# Nanobody substitutions at a helix and loop site on a bacterial dioxygenase

The site poses a problem of mixed chemistry: proline, valine and tyrosine side chains lie among acidic, basic and amide groups, which give up contact with water when a binder covers them. It spans helical segments and nearby loops of the target, a bacterial phytanoyl-CoA dioxygenase family protein. All structures and binding outcomes here are computational estimates, and none has been measured.

Target sequence: MVELTRKDIEFFKTEGYLVKRNVLDPELMERARTRLWDGAPEGRKREDPESWIGPFTPEEENVDKNNNRRGFRWNFREPGGEEWMVQLLATDPNVWGMAEQLLGEGNLVQPDRVRGIYCTLPYGDVPKKSIGCHVDAHPFHLGAVGYIDDVPPEGGGFTVWPGSHQVFYYDYYSQYKNEPTPQYDVDRERISRGPGIECYGNAGDVVFWHHRIGHAAGHNYSRQIRQAVLYDFRKTELEQTQEEPPNEDMWRDWPGIKALENGSS

Starting nanobody (VHH) sequence: EVQLVESGGGLVQPGRSLTLSCAASGFSVSDYANGWYRQAPGKQRELVAAILDEFIAYADSVKGRFTISRDNAKNSIYLQMNSLRPEDTALYYCAASSSELRSHYWGQGTQVTVSS

Here is the predicted structure of the unmutated complex.
């Protein structure tokens, strides 16, 4: 059984993210790795790395909403509605339990899908590029990224700008809606000048992240596909609270974070 | 009593240039993040350019063509728009924003129309 310690919760509060190791079910991860290739774009073969290692051209894009590929990005969303994939990430007892530790027991919307399998293909032999952050547009409370295969350093790992959730939370007119203030744009530029922290790791690792943290899919200079499943946890009151302005205490609605104040002795 | 007043919009031909100005009153532009945003018919308002101290952000669609600047002595923000295209047609808004002060202001907008 994997759960959050007090130090984990303190880290999440301060840094806006947290990595938990070896969480996901190995059998379901293998199923996901195989299922991905059911959606492979024409000409891409799992057993032929040269068929999916860059450099890529614009002519190689596939814009099907359920299985889109744009250059080195490959987002296979179709299996996200399958019950076993929801069980792989969102309703995995450890993942669900840790999300409840942060957001409150019994407070999470029951998932009927996850985002699917999101991939970053190897770029090939190209000059390394800088990377900037963004905040996702859609409303939710807590993101989870689950690695279904190993993610080496510089291999496209989920990348975060630690502490940036404390800045970006106040750069919106609302807690959860995509209503950025003009200050968001200059803060994003400033924060992107600093280095992101790459959350590389192994199959079965999970990254939790605050919905307002600056983040990006890392650049993939390895020769492995970065393969991840994603889910966005929402509290049942999201529909009622999402248009409220940012609270003076950004953690007001996070019982697990608020409990740190009561546990000081 | 905070005001942001845009000027300089109009009808211009493709490939031409235009300068927008925004005069601020009731606060100092140097204490706020300042920006230009635009809204085309049927679309959502989008970033064009923003500035705070040395940090400047541009939308990808305007990089290399548009330049934001400010003049603290005149308490004004400017947008130099070069190589204008029909897709730049929009209502352009000046904005000032401070998350620390929880104060965010918009002008009423100035129309830019790029057409033959």
């Amino acid at each position: 059984m994997v759960e959050l310690t007090r130090k984990d919760i303190e880290f999440f509060k301060t840094e806006g993210y947290l990595v938990k190791r070896n969480v996901l079910d190995p059998e379901l991860m293998e199923r996901a790795r195989t299922r991905l290739w059911d959606g492979a774009p024409e000409g891409r073969k799992r057993e032929d790395p040269e068929s999916w290692i860059g450099p890529f051209t614009p002519e190689e894009e596939n814009v099907d909403k359920n299985n889109n590929r744009r250059g080195f990005r490959w987002n296979f969303r179709e299996p996200g509605g399958e019950e076993w994939m929801v069980q792989l990430l969102a309703t995995d007892p450890n993942v669900w339990g840790m999300a409840e530790q942060l957001l409150g027991e019994g407070n999470l919307v029951q998932p009927d899908r996850v985002r699917g399998i999101y991939c970053t293909l190897p770029y090939g032999d190209v000059p390394k590029k800088s990377i900037g952050c963004h905040v996702d547009a859609h409303p939710f409370h807590l993101g989870a990224v689950g690695y279904i295969d190993d993610v080496p350093p510089e291999g496209g790992g989920f990348t975060v700008w630690p502490g940036s959730h404390q800045v970006f939370y106040y750069d919106y007119y609302s807690q959860y809606k995509n209503e950025p203030t003009p200050q968001y744009d200059v803060d994003r530029e400033r924060i992107s000048r600093g280095p992101g922290i790459e959350c590389y790791g192994n199959a079965g690792d999970v990254v939790f992240w605050h919905h307002r943290i600056g983040h990006a899919a890392g650049h993939n200079y390895s020769r492995q596909i970065r393969q991840a499943v994603l889910y966005d946890f929402r509290k049942t009151e999201l529909e009622q609270t999402q248009e409220e302005p940012p609270n003076e205490d950004m953690w007001r609605d996070w019982p697990g974070i608020k409990a740190l104040e009561n546990g000081s002795s | 009593e905070v005001q942001l007043v845009e000027s300089g919009g109009g009808l211009v031909q493709p490939g031409r240039s235009l300068t927008l100005s925004c005069a601020a009153s009731g606060f100092s532009v140097s204490d706020y993040a300042n920006g230009w945003y635009r809204q085309a018919p049927g679309k959502q308002r989008e970033l064009v350019a923003a500035i705070l101290d040395e940090f400047i952000a541009y939308a990808d669609s305007v990089k290399g063509r548009f330049t934001i600047s400010r003049d603290n002595a005149k308490n004004s923000i400017y947008l130099q728009m070069n190589s204008l295209r029909p897709e730049d047609t929009a209502l352009y808004y000046c904005a000032a924003s401070s998350s620390e002060l929880r104060s965010h202001y918009w002008g009423q907008g100035t129309q830019v129309t790029v057409s033959s």

Numbering is sequential along each chain and follows no antibody scheme. In the starting model, the binder's CDR2 rests on target V186, R190 and R193, while its CDR3 meets target Y170, D171, Y173 and T181 to Q183. Binder framework residues Y37, L47 and W106 together engage target Y173, P182 and D185. Each mutant is built on the running best, initially the starting design, and compared with it.

## CDR2 and the target helix

For this binder, V29I+F55I is predicted to help binding greatly. Binder F55, in CDR2, lies against target R190 and R193, and I55 keeps both while adding V186 and E189. The branched side chain may fit the nonpolar parts of these helix residues better than a flat ring. Binder position 29, in CDR1, makes no lasting target contact in either form, but neither substitution is tested alone. Both are carried forward.

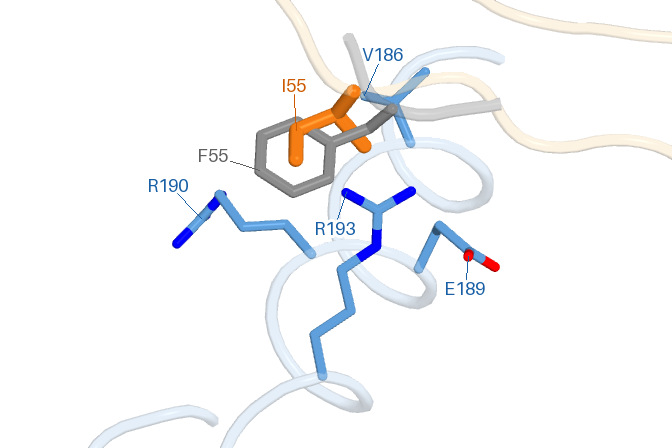
Binder F55I beside target V186, E189, R190 and R193, with the old side chain gray, the new one orange and target residues blue. In every panel, a dashed line is a polar contact in that particular model; the text follows the consensus of the predictions, so the two can differ.

The E54W mutant is expected to lose much of its affinity for the target. Binder E54 only grazes target R193, yet with tryptophan there the complex cannot be modelled reliably. Loss of an attraction to the arginine or the bulk of the indole could be responsible. E54 stays.

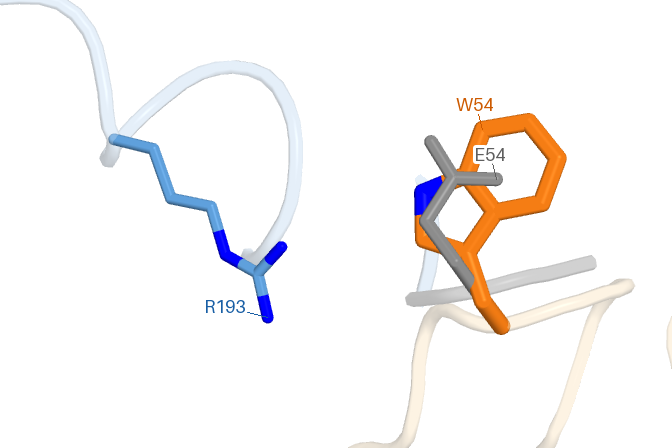
Binder E54W beside target R193.

The net prediction for L52F+I55Q is much poorer binding. Binder L52 and I55 both cover target V186, and the mutant has no dependable docked position. Phenylalanine may crowd the valine, and glutamine brings a polar amide to the same patch, but their effects cannot be separated. Neither is kept.

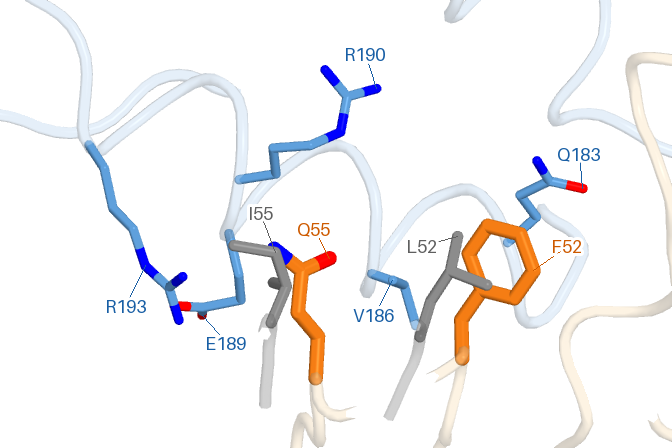
Binder L52F+I55Q with target Q183, V186, E189, R190 and R193.

## CDR3 and CDR2 across the loop and helix

Predicted affinity following S98P+S99N decreases sharply relative to the running best. In CDR3, S98 brushes target Q183, while S99 rests on target Y170 and hydrogen bonds to its backbone, to D171 and, through its own backbone, to Q183. No convincing arrangement emerges for the mutant. Proline may distort the loop, or asparagine may be too long for these bonds. Both serines remain.

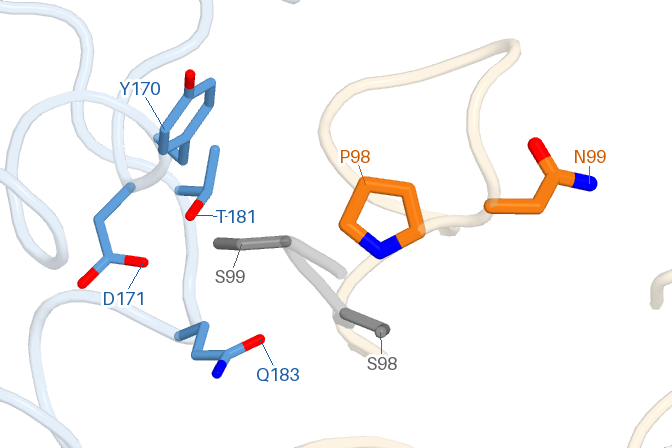
Binder S98P+S99N, laid onto the earlier design's pose, with target Y170, D171, T181 and Q183.

Against the running best, A50G is predicted to give a far poorer binder. A50, in CDR2, has only marginal contact with target V186, which does not explain why the mutant's placement becomes uncertain. Glycine may loosen the backbone that supports binder L52 and I55. Alanine is retained.

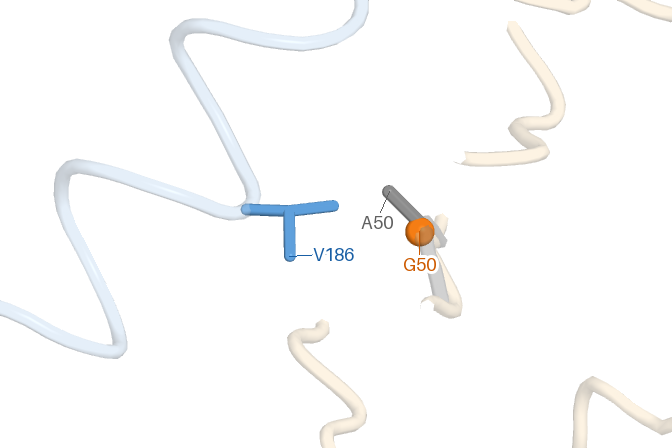
Binder A50G, superposed on the earlier design's pose, beside target V186.

In the model, I56M+A95F strongly hinders binding. Binder I56, in CDR2, skims target E189 and R193, whereas A95, at the base of CDR3, sits against target P182. The new contacts cannot be assigned with confidence. A phenyl ring may not fit where a methyl group meets the proline, although the methionine could also contribute. The pair is dropped.

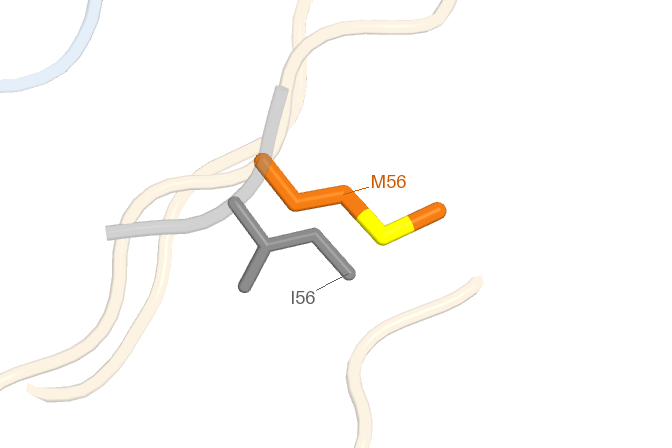
Binder I56M, with no target residue close enough to be drawn.

The I55E mutant is predicted to lose a great deal of affinity. Binder I55 spans target V186, E189, R190 and R193, and glutamate in its place yields no reliable complex. The arginines might seem to invite an acid, but lost nonpolar packing and repulsion from E189 plausibly outweigh any salt bridge. I55 stays.

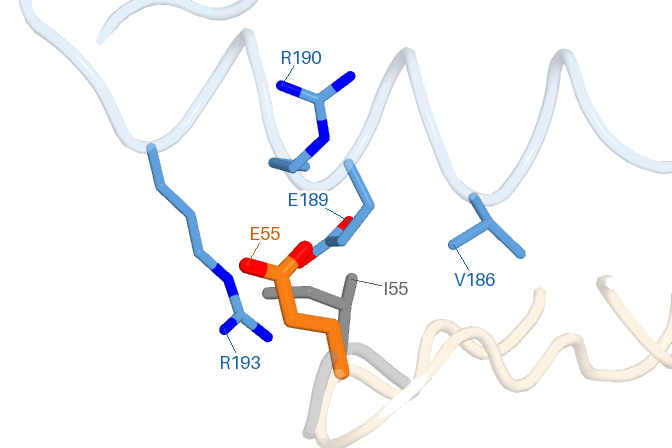
Binder I55E, laid onto the earlier design's pose, with target V186, E189, R190 and R193.

For L52I, the computed result is much poorer binding. Binder L52 presses against target V186, whereas its isomer leaves the binding geometry unresolved. Size and hydrophobicity hardly change, so shape probably matters: isoleucine branches nearer the backbone and may disturb the packing or the loop. Leucine is kept.

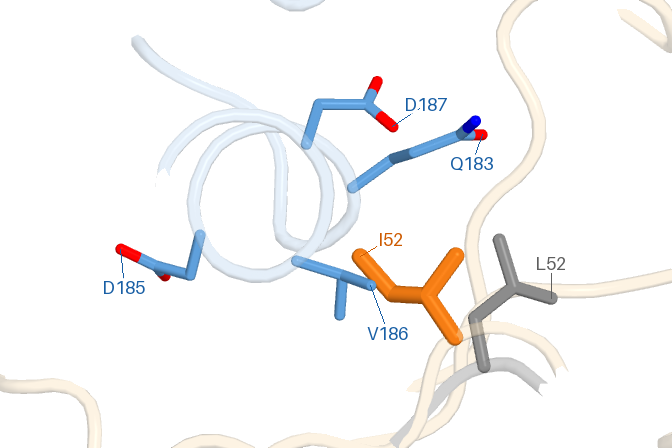
Binder L52I, superposed on the earlier design's pose, with target Q183, D185, V186 and D187.

Following A33H+S98M, modelled affinity falls far below that of the running best. Binder A33, in CDR1, lies against target Q183, which binder S98 also touches lightly. The mutant cannot be placed with confidence. Both replacements are larger and may overfill the space around the glutamine, though either alone could be responsible. Neither is carried forward.

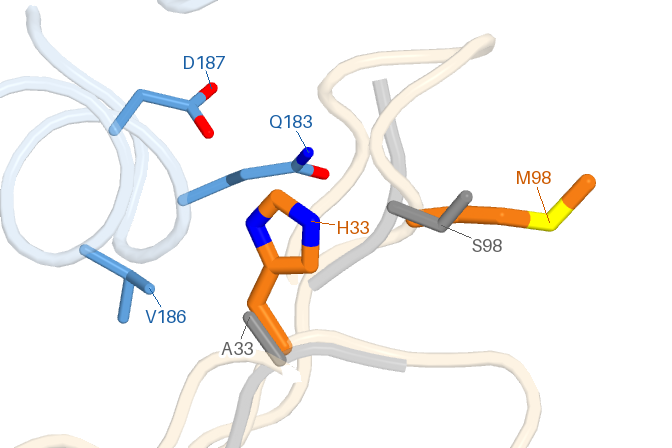
Binder A33H+S98M, laid onto the earlier design's pose, with target Q183, V186 and D187.

Compared with the running best, I55D+S98Y is predicted to leave a much weaker binder. No trustworthy arrangement replaces the helix packing of binder I55 and the light contact of S98 with target Q183. Aspartate would put a negative charge near target E189, as in I55E, while tyrosine adds bulk to CDR3, and either could account for the loss. The running best is unchanged.

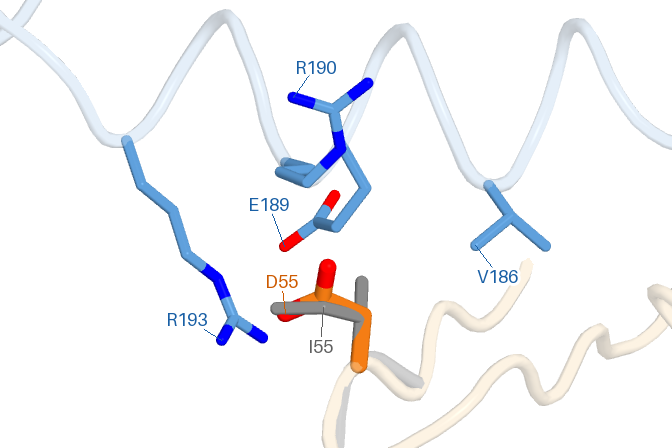
Binder I55D, superposed on the earlier design's pose, with target V186, E189, R190 and R193.

## CDR3 and the edges of the interface

For this binder, S99T+H104L is predicted to hinder binding severely. T99 still rests on target Y170 but lacks the serine's hydrogen bonds to Y170, D171 and Q183. Binder L104 lies against target Y173 and T181, as the histidine does. Elsewhere, the hydrogen bonds from binder Y37 to the target P182 backbone and from binder W106 to target Y173 disappear. Binder S97 exchanges packing against target Q183 for T181, and binder A33 gains contact with target P182. The new packing apparently cannot repay the lost polar bonds, and the pair is set aside.

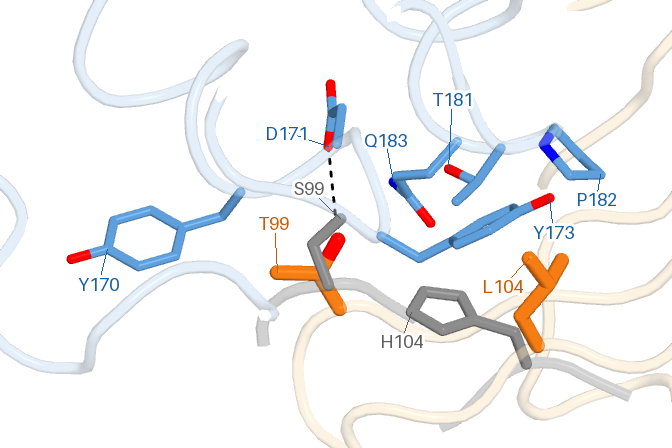
Binder S99T+H104L with target Y170, D171, Y173, T181, P182 and Q183.

The E100K mutant is expected to gain affinity for the target. Binder E100, in CDR3, has no persistent target contact, and K100 only grazes target Q183, but neighboring binder S99 gains a further hydrogen bond to that glutamine. The charge reversal may also suit a site bearing acids such as target D171, although no salt bridge appears. This mutant becomes the running best.

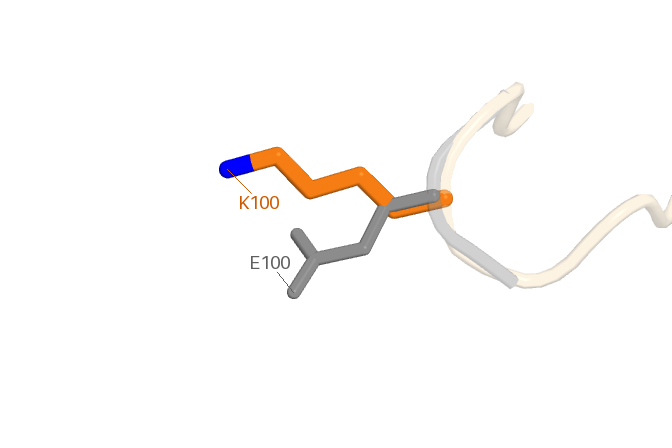
Binder E100K, with no target residue near enough to be shown.

The overall prediction for S97Y is much poorer binding. Binder S97 sits against target P182 and Q183 and hydrogen bonds to the Q183 backbone. Tyrosine instead bonds to the target Y170 backbone and lies along Y173, T181 and Q183. Binder A33 and A50 gain contact with target P182. Binder Y37, however, loses its hydrogen bond to the target P182 backbone and both its bond and packing with D185, gaining a bond to the T181 backbone. The large ring appears to shift the binder at the expense of these framework contacts. S97 stays.

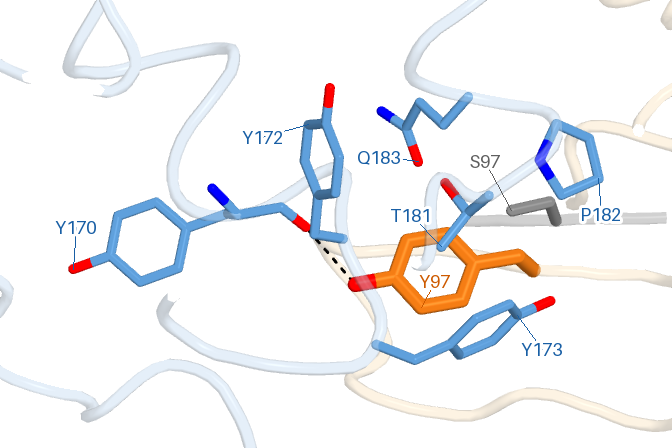
Binder S97Y with target Y170, Y172, Y173, T181, P182 and Q183.

With the running best as reference, computed affinity decreases steeply following I55L+R102S. Binder I55 covers the target helix, and R102, in CDR3, hydrogen bonds to the backbone of target P246. The mutant has no well-defined bound position. Serine is probably too short for that bond, and leucine may fit the helix differently, but the cause is not isolated. Neither substitution is kept.

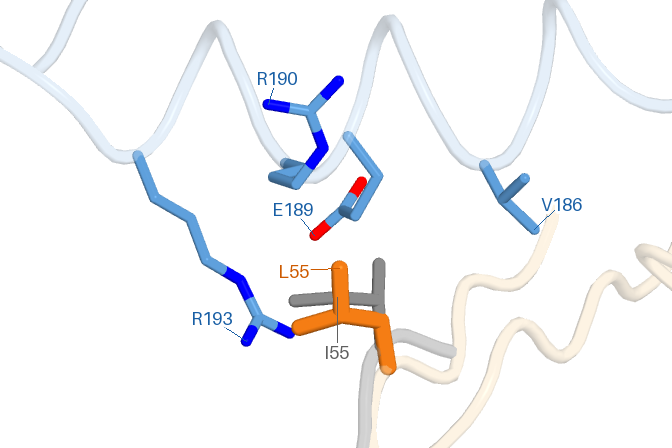
Binder I55L, laid onto the earlier design's pose, with target V186, E189, R190 and R193.

## The whole interface

The best design overall is V29I+F55I+E100K. Its interface is modelled with confidence, and it is predicted to bind far better than the starting design.

Final sequence: EVQLVESGGGLVQPGRSLTLSCAASGFSISDYANGWYRQAPGKQRELVAAILDEIIAYADSVKGRFTISRDNAKNSIYLQMNSLRPEDTALYYCAASSSKLRSHYWGQGTQVTVSS

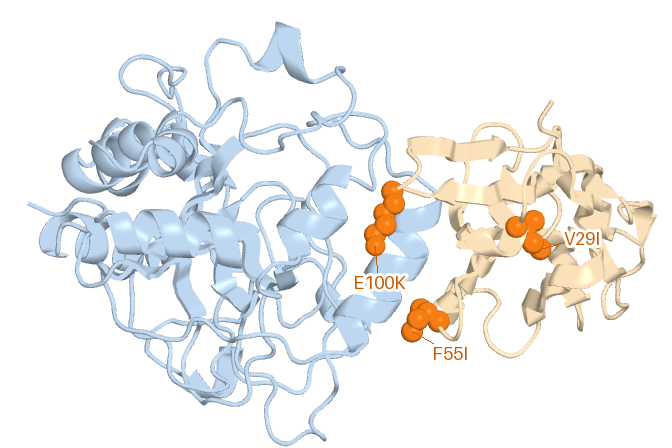
The final complex, with the target pale blue, the binder pale orange and the side chains that differ from the start as orange spheres.

Along the target helix, the predictions favor aliphatic binder side chains of particular shape: leucine at 52 against target V186, and isoleucine at 55 across V186, E189, R190 and R193. Around target P182 and Q183 they favor small binder residues, namely A33, A95 and S97, with S99 supplying hydrogen bonds to target Y170, D171 and Q183. Lysine is preferred to glutamate at binder position 100. The best model also retains binder R102 at the target P246 backbone, binder H104 against target Y173 and T181, and the contacts of framework Y37, L47 and W106, which are not varied here.

The single substitutions argue against glycine at binder position 50, isoleucine at 52, tryptophan at 54, glutamate at 55 and tyrosine at 97. The paired ones suggest, less firmly, avoiding other polar residues at 55 and added bulk at 33, 95, 98 or 99. Overall, the predictions favor a close fit that preserves the hydrogen bonds of binder Y37, S97 and S99 over new packing gained at their expense.